# Editing a minibinder against a Termititenax ArsR-family regulator

The target is an ArsR-family transcriptional regulator from Termititenax, and the sequence used may be a single domain of it. The site is mostly helical, combining a stretch near the N-terminus with a helix later in the chain. Every structure and every effect on binding described here was computed, not measured.

Target sequence: MENCQSYVKFLRALASEERLAILEDLEQNGEINASKVENKFFMEQSTASHHLNVLFKAGIITPRKTGRNIYYHLNKDSLQNFYGDFLQALEQKKAQKKNAEKLAGSTLNPAIN

Starting binder, 65 residues: ESEEEEEEEREELRLVARLMRLFRRLLPNLSEEDFIFLMVFFAKYVLGVTDEGFLEIIRRLVREQ

This is the structural model for those sequences.
Amino acid sequence: MENCQSYVKFLRALASEERLAILEDLEQNGEINASKVENKFFMEQSTASHHLNVLFKAGIITPRKTGRNIYYHLNKDSLQNFYGDFLQALEQKKAQKKNAEKLAGSTLNPAIN
Amino acid sequence: ESEEEEEEEREELRLVARLMRLFRRLLPNLSEEDFIFLMVFFAKYVLGVTDEGFLEIIRRLVREQ
Repeated sequence: MENCQSYVKFLRALASEERLAILEDLEQNGEINASKVENKFFMEQSTASHHLNVLFKAGIITPRKTGRNIYYHLNKDSLQNFYGDFLQALEQKKAQKKNAEKLAGSTLNPAIN
Repeated sequence: ESEEEEEEEREELRLVARLMRLFRRLLPNLSEEDFIFLMVFFAKYVLGVTDEGFLEIIRRLVREQ
């Protein structure tokens, strides 16, 4: 139905060296907040907030409050959903291509000999 | 002027290489073939790469890792 667009949105959020650097740090350290993004990557507060929001809206990270601070974590369910959606779209395209080849060449194909 | 085009290609290649490394850690069960398809799909449809020579460089990058 509309699940084929979810993996493209996910990939578009990853089309930034800054956002990939944030995610590399997050993968290594388990969590990240806006202050760490600002300090480690020398970003203005508004830029750091923008990048974190893009990753959040794409479902790649989720917020969790710890006291008065907000920390972000990788969304493991979203990663599995992306993986499943992308693989399913791949398999559908492979099956459609093979079916079209079967219909076109079903009567005779000497190269198979 | 050609240096500007080379710089843009280097930036895109750096982005693809970073994403490749991240995805190898996050998606370790992808076959080599499916991983190449994923990275080429990203370059073509997300980054808008149209040059077939550059796409072949990306394929080789993924294979050689």

The binder faced the site with two helices and the loop between them. Each round edited the parent sequence, meaning the best binder up to that point, and was compared with it.

## Round 1

Changing arginine 14 to tryptophan, leucine 15 to alanine and phenylalanine 41 to tyrosine left the binder far behind in the prediction. No reliable complex emerged. In the parent sequence, Arg14 formed a salt bridge with target Glu17, Leu15 covered target Ala15 through Glu17 and Leu20, and Phe41 lay against target Tyr7, Val8, Leu11 and Phe86. Lost charge, lost bulk or a hydroxyl in greasy surroundings could each have contributed.

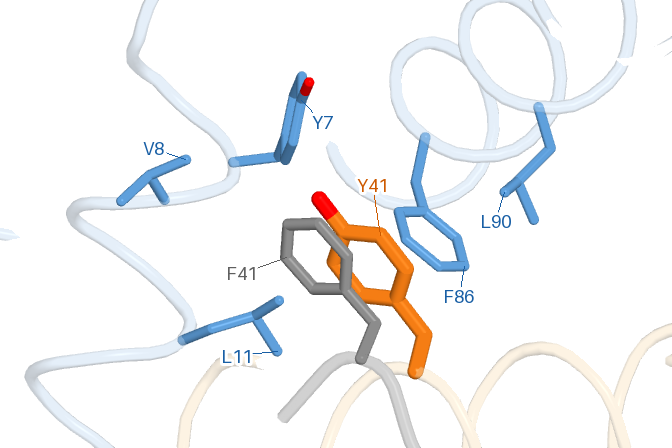
Phenylalanine 41 to tyrosine near target Tyr7, Val8, Leu11 and Phe86, with the old side chain gray, the new one orange and target residues blue. In every panel, a dashed line is a polar contact in that particular model; only those that persist from model to model count as bonds in the text.

## Round 2

With leucine 15 to lysine and arginine 18 to asparagine, the design came out far behind, lacking a dependable modelled pose. Binder Arg18 had lain along target Leu20 and Ala21 and paired with Glu24. Asparagine was probably too short and neutral to substitute, while lysine put a charge where leucine had packed.

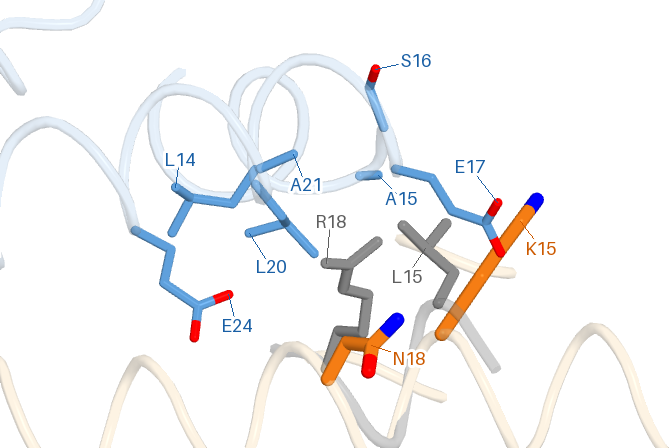
Leucine 15 to lysine and arginine 18 to asparagine, near target Glu17, Leu20 and Glu24.

## Round 3

Leucine 38 to isoleucine and phenylalanine 42 to tyrosine came out ahead in the prediction, and both were carried forward. On the binder's second helix, Tyr42 kept the ring's contacts with target Leu11, Leu14 and Ala15 and added a hydrogen bond to the Leu14 backbone. Ile38 held target Phe86 but let go of Leu11. The new bond was a plausible source of the gain, though neither edit was tested alone.

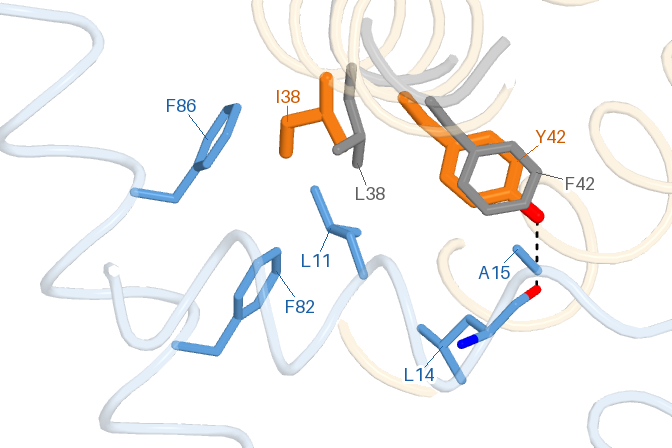
Phenylalanine 42 to tyrosine and leucine 38 to isoleucine, near target Leu11, Leu14 and Phe86.

## Round 4

The prediction put arginine 18 to serine, leucine 22 to lysine and phenylalanine 23 to threonine far behind, with no convincing placement. On the first helix, Arg18 had bridged target Glu17 and Glu24, Leu22 had touched target Leu23 and Glu27, and Phe23 had met target Phe10, Leu11, Leu14 and Phe82. The replacements likely stripped away both charge pairing and hydrophobic cover.

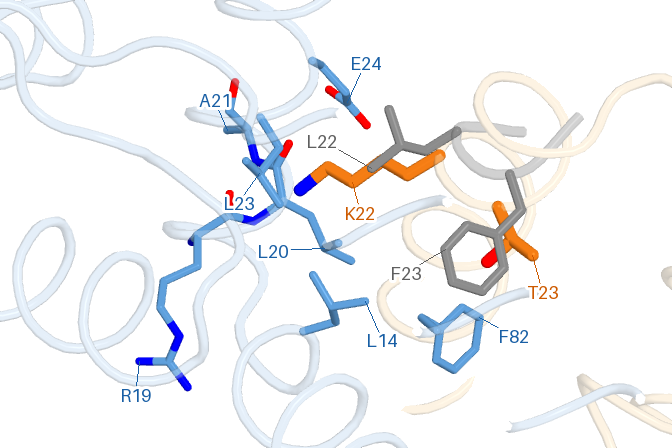
Phenylalanine 23 to threonine and leucine 22 to lysine, overlaid on the parent's pose near target Leu14, Leu23 and Phe82.

## Round 5

Leucine 27 to isoleucine, valine 40 to leucine and tyrosine 45 to glutamine fell far behind in the prediction. In the binder's loop, Leu27 had rested on target Leu79 and Phe82, whereas Ile27 only grazed Leu79. Binder Phe23 also lost target Leu11. Positions 40 and 45 had no lasting target contact before or after, so the contacts could not reveal their part.

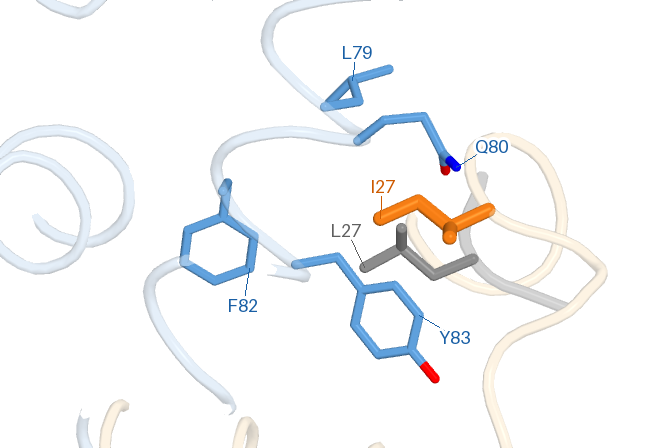
Leucine 27 to isoleucine, near target Leu79 and Phe82.

## Round 6

After glutamate 11 to aspartate and leucine 15 to phenylalanine, the binder finished far behind and could not be placed reliably in the model. Aspartate retained the negative charge that had sat near target Glu17. The aromatic ring may have fitted poorly where leucine had met target Ser16 and Glu17.

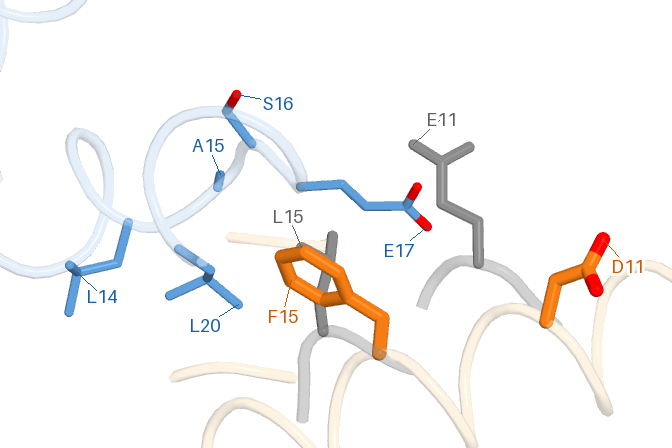
Leucine 15 to phenylalanine and glutamate 11 to aspartate, near target Ser16 and Glu17.

## Round 7

Arginine 14 to tyrosine with tyrosine 42 to methionine came out far behind in the prediction. The pose was uncertain, but the edits removed the charge that had paired with target Glu17 and the hydroxyl that had bonded to the target's Leu14 backbone. Either loss could have mattered.

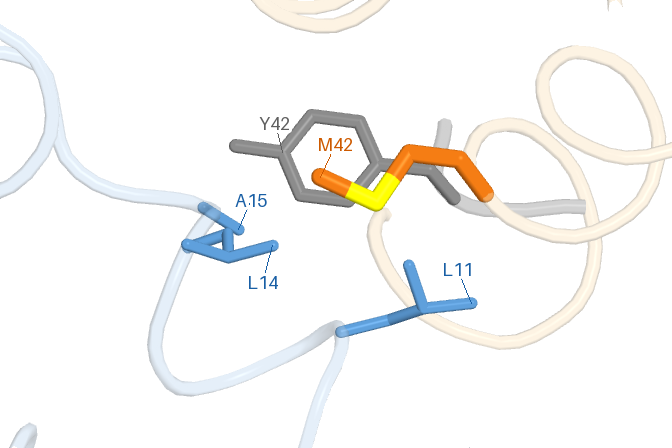
Tyrosine 42 to methionine, near target Leu11, Leu14 and Ala15.

## Round 8

Two loop edits, leucine 27 to histidine and leucine 30 to isoleucine, put the design far behind in the prediction. The more polar His27 left target Leu79 and Phe82 for Gln80 and Tyr83, while Ile30 stayed on target Tyr83. Binder Phe23 lost target Phe10 and Leu11, suggesting that the disturbance spread into the hydrophobic centre.

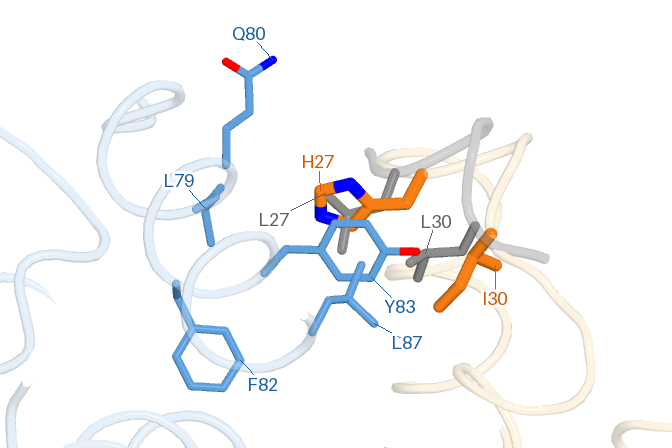
Leucine 27 to histidine and leucine 30 to isoleucine, near target Leu79, Gln80 and Tyr83.

## Round 9

Phenylalanine 23 to valine and isoleucine 38 to valine trailed far behind, yielding no credible predicted complex. Both side chains stayed hydrophobic but shrank. Valine probably could not fill the ring's place among target Phe10, Leu11, Leu14 and Phe82, and offered less reach toward target Phe86.

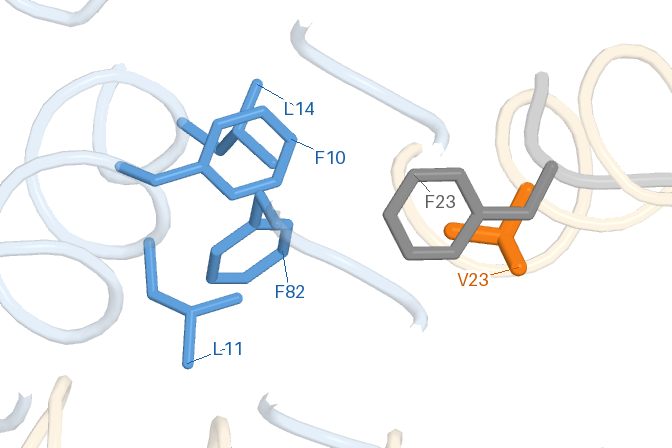
Phenylalanine 23 to valine, near target Phe10, Leu11, Leu14 and Phe82.

## Round 10

Combining glutamate 11 to tyrosine, arginine 14 to threonine and isoleucine 38 to leucine sent the binder far behind in the prediction. Tyr11 hydrogen-bonded to the backbone of target Glu17, and Leu38 reached target Leu11 and Phe82 as well as Phe86. However, Thr14 merely brushed target Glu17, and binder Leu19 lost target Leu20. The new contacts may not have repaid the missing salt bridge.

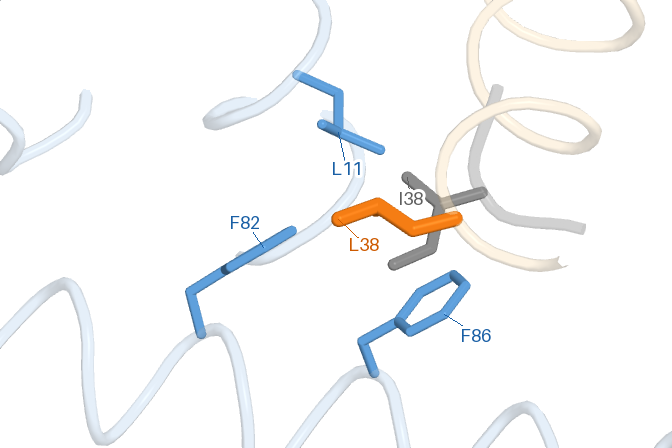
Isoleucine 38 to leucine, near target Leu11, Phe82 and Phe86.

## Round 11

Asparagine 29 to serine and valine 46 to phenylalanine came out far behind in the prediction. Position 29 remained at the fringe of target Tyr83. Phe46 added target Val8 to valine's Leu11 and Arg12, but binder Phe41 lost Val8, and binder Phe23 and Tyr42 lost Leu11. The larger ring may have displaced its neighbours.

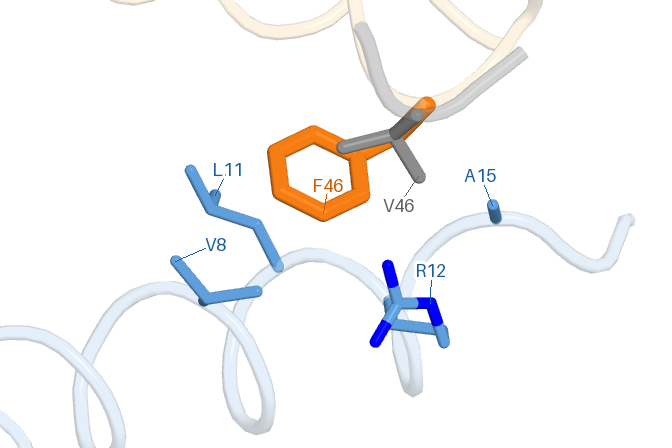
Valine 46 to phenylalanine, near target Val8, Leu11 and Arg12.

## Round 12

The prediction placed asparagine 29 to glycine, tyrosine 42 to phenylalanine and tyrosine 45 to asparagine behind the parent sequence. Gly29 and Asn45 scarcely met the target. Phe42 kept target Leu11 and Ala15 but lost both packing and the hydrogen bond at Leu14, consistent with a useful role for the hydroxyl.

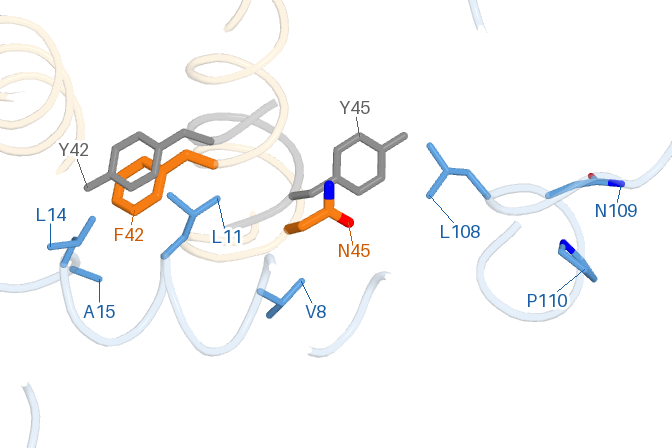
Tyrosine 42 to phenylalanine and tyrosine 45 to asparagine, near target Val8, Leu11 and Leu14.

## Round 13

With leucine 30 to isoleucine and aspartate 34 to histidine, the binder moved ahead in the prediction and became the parent sequence. Ile30 packed against target Tyr83 as leucine had. On the second helix, His34 kept aspartate's contact with target Leu87 and also packed against and hydrogen-bonded to Tyr83. A polar ring plausibly suited tyrosine's aromatic face and hydroxyl, though the edits were not separated.

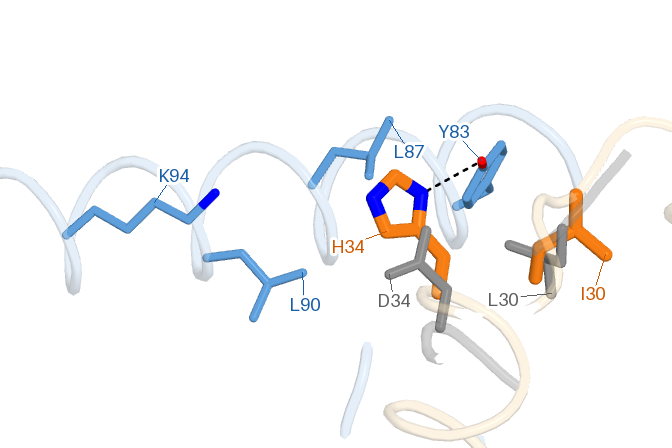
Aspartate 34 to histidine and leucine 30 to isoleucine, near target Tyr83 and Leu87.

## Round 14

Leucine 19 to isoleucine and leucine 27 to tyrosine landed far behind in the prediction. Ile19 preserved contact with target Leu14 and Leu20. Tyr27 traded packing on target Leu79 for a hydrogen bond to its backbone and contact with Tyr83. As with histidine, a polar ring may have been a poor partner for Leu79.

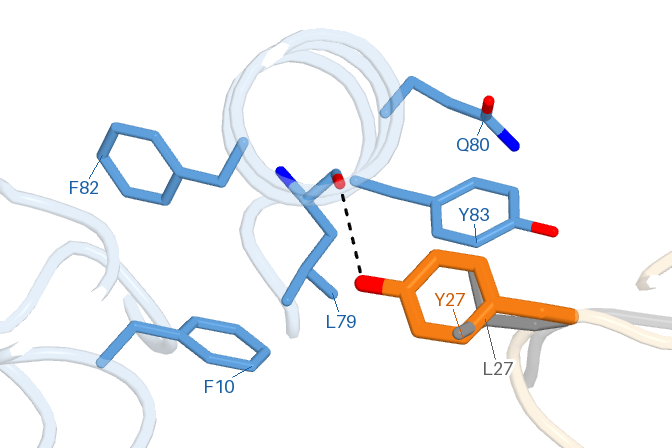
Leucine 27 to tyrosine, near target Leu79 and Tyr83.

## Round 15

Changing arginine 14 to tyrosine and leucine 19 to tyrosine left the design far behind in the prediction. Tyr19 kept target Leu14 and Leu20 and gained backbone hydrogen bonds to Leu14 and Ser16. Tyr14 made no persistent contact in place of the salt bridge to target Glu17. Binder Leu15, Phe41 and Tyr42 also lost packing, perhaps because the helices shifted.

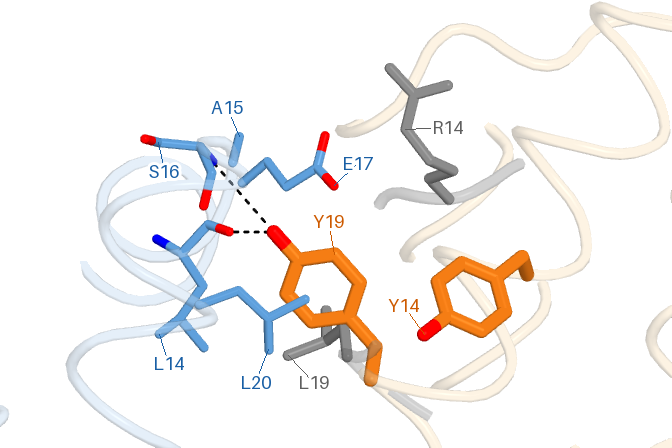
Leucine 19 to tyrosine and arginine 14 to tyrosine, near target Leu14, Ser16 and Glu17.

## Round 16

Leucine 15 to isoleucine, methionine 20 to threonine and leucine 22 to phenylalanine came out behind in the prediction. Ile15 retained target Glu17 but lost Ala15 and Ser16, possibly owing to its different branching. Position 20 stayed off the interface. Phe22 kept target Leu23 and exchanged Glu24 for Glu27 and Leu79, while binder Phe23 lost target Phe82.

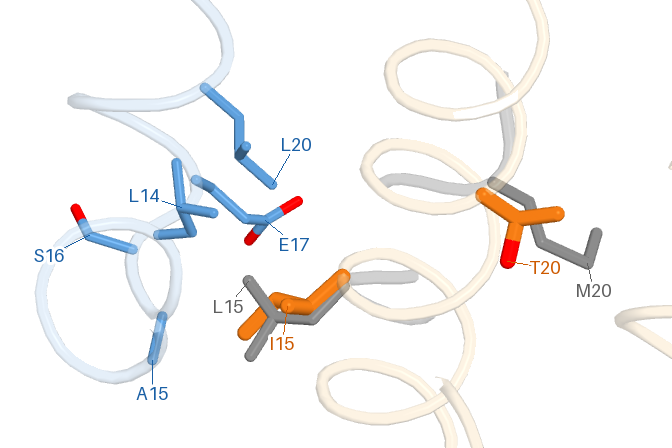
Leucine 15 to isoleucine and methionine 20 to threonine, near target Ala15, Ser16 and Glu17.

## Round 17

For arginine 21 to lysine with isoleucine 38 to tryptophan, the prediction was far behind. Neither residue at position 21 engaged the target consistently. Trp38 kept target Phe86 and swapped Phe82 for Phe10, Leu11 and Tyr83. Binder Phe23 lost target Leu11 and Phe82, and binder Leu27 lost target Leu79, suggesting crowding.

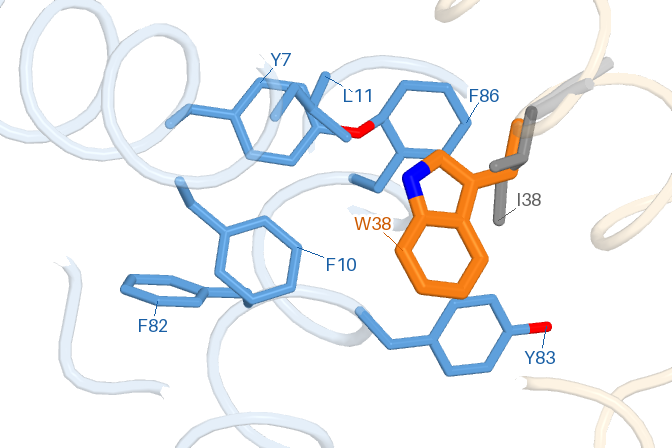
Isoleucine 38 to tryptophan, near target Phe10, Leu11, Tyr83 and Phe86.

## Round 18

Leucine 27 to isoleucine, phenylalanine 37 to glutamate and aspartate 51 to serine came out ahead in the prediction, and all were kept. Ile27 stayed on target Leu79, Glu37 retained target Leu90 but lost Phe86, and position 51 remained away from the target. These contacts did not explain the gain. Ile27 had also appeared in round 5, so its effect may have depended on the surrounding sequence.

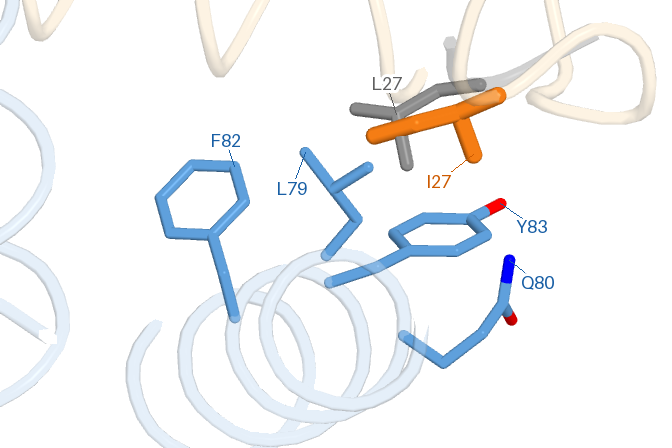
Leucine 27 to isoleucine, near target Leu79, Phe82 and Tyr83.

## Round 19

Leucine 15 to isoleucine and arginine 18 to isoleucine dropped the binder behind in the prediction. Ile15 again lost target Ala15 and Ser16, though it reached Leu20. Ile18 still touched target Leu20 and Glu24 but could not form arginine's salt bridges to Glu17 and Glu24. Binder Arg21 picked up Glu24, apparently without compensating.

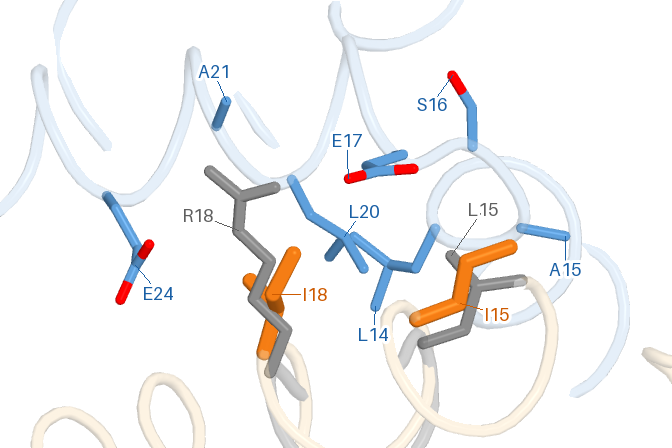
Arginine 18 to isoleucine and leucine 15 to isoleucine, near target Glu17, Leu20 and Glu24.

## The final design

The round 18 binder was the best overall, far ahead of the start in the prediction and with a confidently modelled interface. It carried Ile27, Ile30, His34, Glu37, Ile38, Tyr42 and Ser51.

Final sequence: ESEEEEEEEREELRLVARLMRLFRRLIPNISEEHFIEIMVFYAKYVLGVTSEGFLEIIRRLVREQ

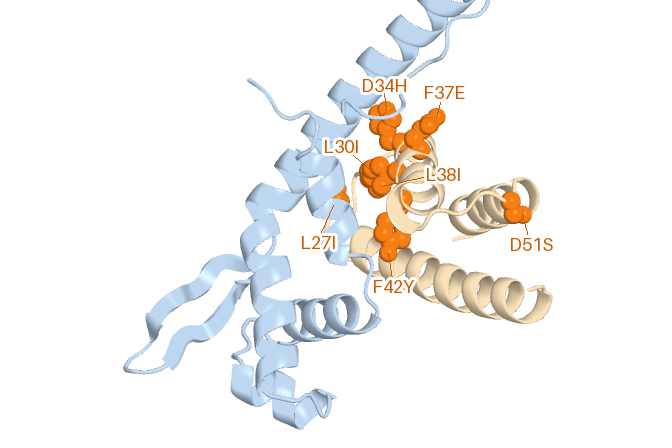
The final complex, with the target pale blue, the binder pale orange and side chains that differ from the start as orange spheres.

## What this target wants

Because edits came in groups, these preferences are inferences. The predictions favored a closely fitted hydrophobic centre, with binder Phe23, Ile38 and Phe41 covering target Phe10, Leu11, Leu14, Phe82 and Phe86. They also favored arginines at binder positions 14 and 18, facing target Glu17 and Glu24, with leucine at 15 over target Ala15 and Ser16.

Around that centre, the favored design combined packing with hydrogen bonds, from binder Tyr42 to the target's Leu14 backbone and from binder His34 to target Tyr83. Aliphatic side chains at binder positions 27 and 30 met target Leu79 and Tyr83.

The predictions argued against removing either arginine, shrinking position 23, placing a polar ring at 27, or adding bulky aromatics at 38 or 46. New contacts tended not to help when they came at the expense of established packing or salt bridges.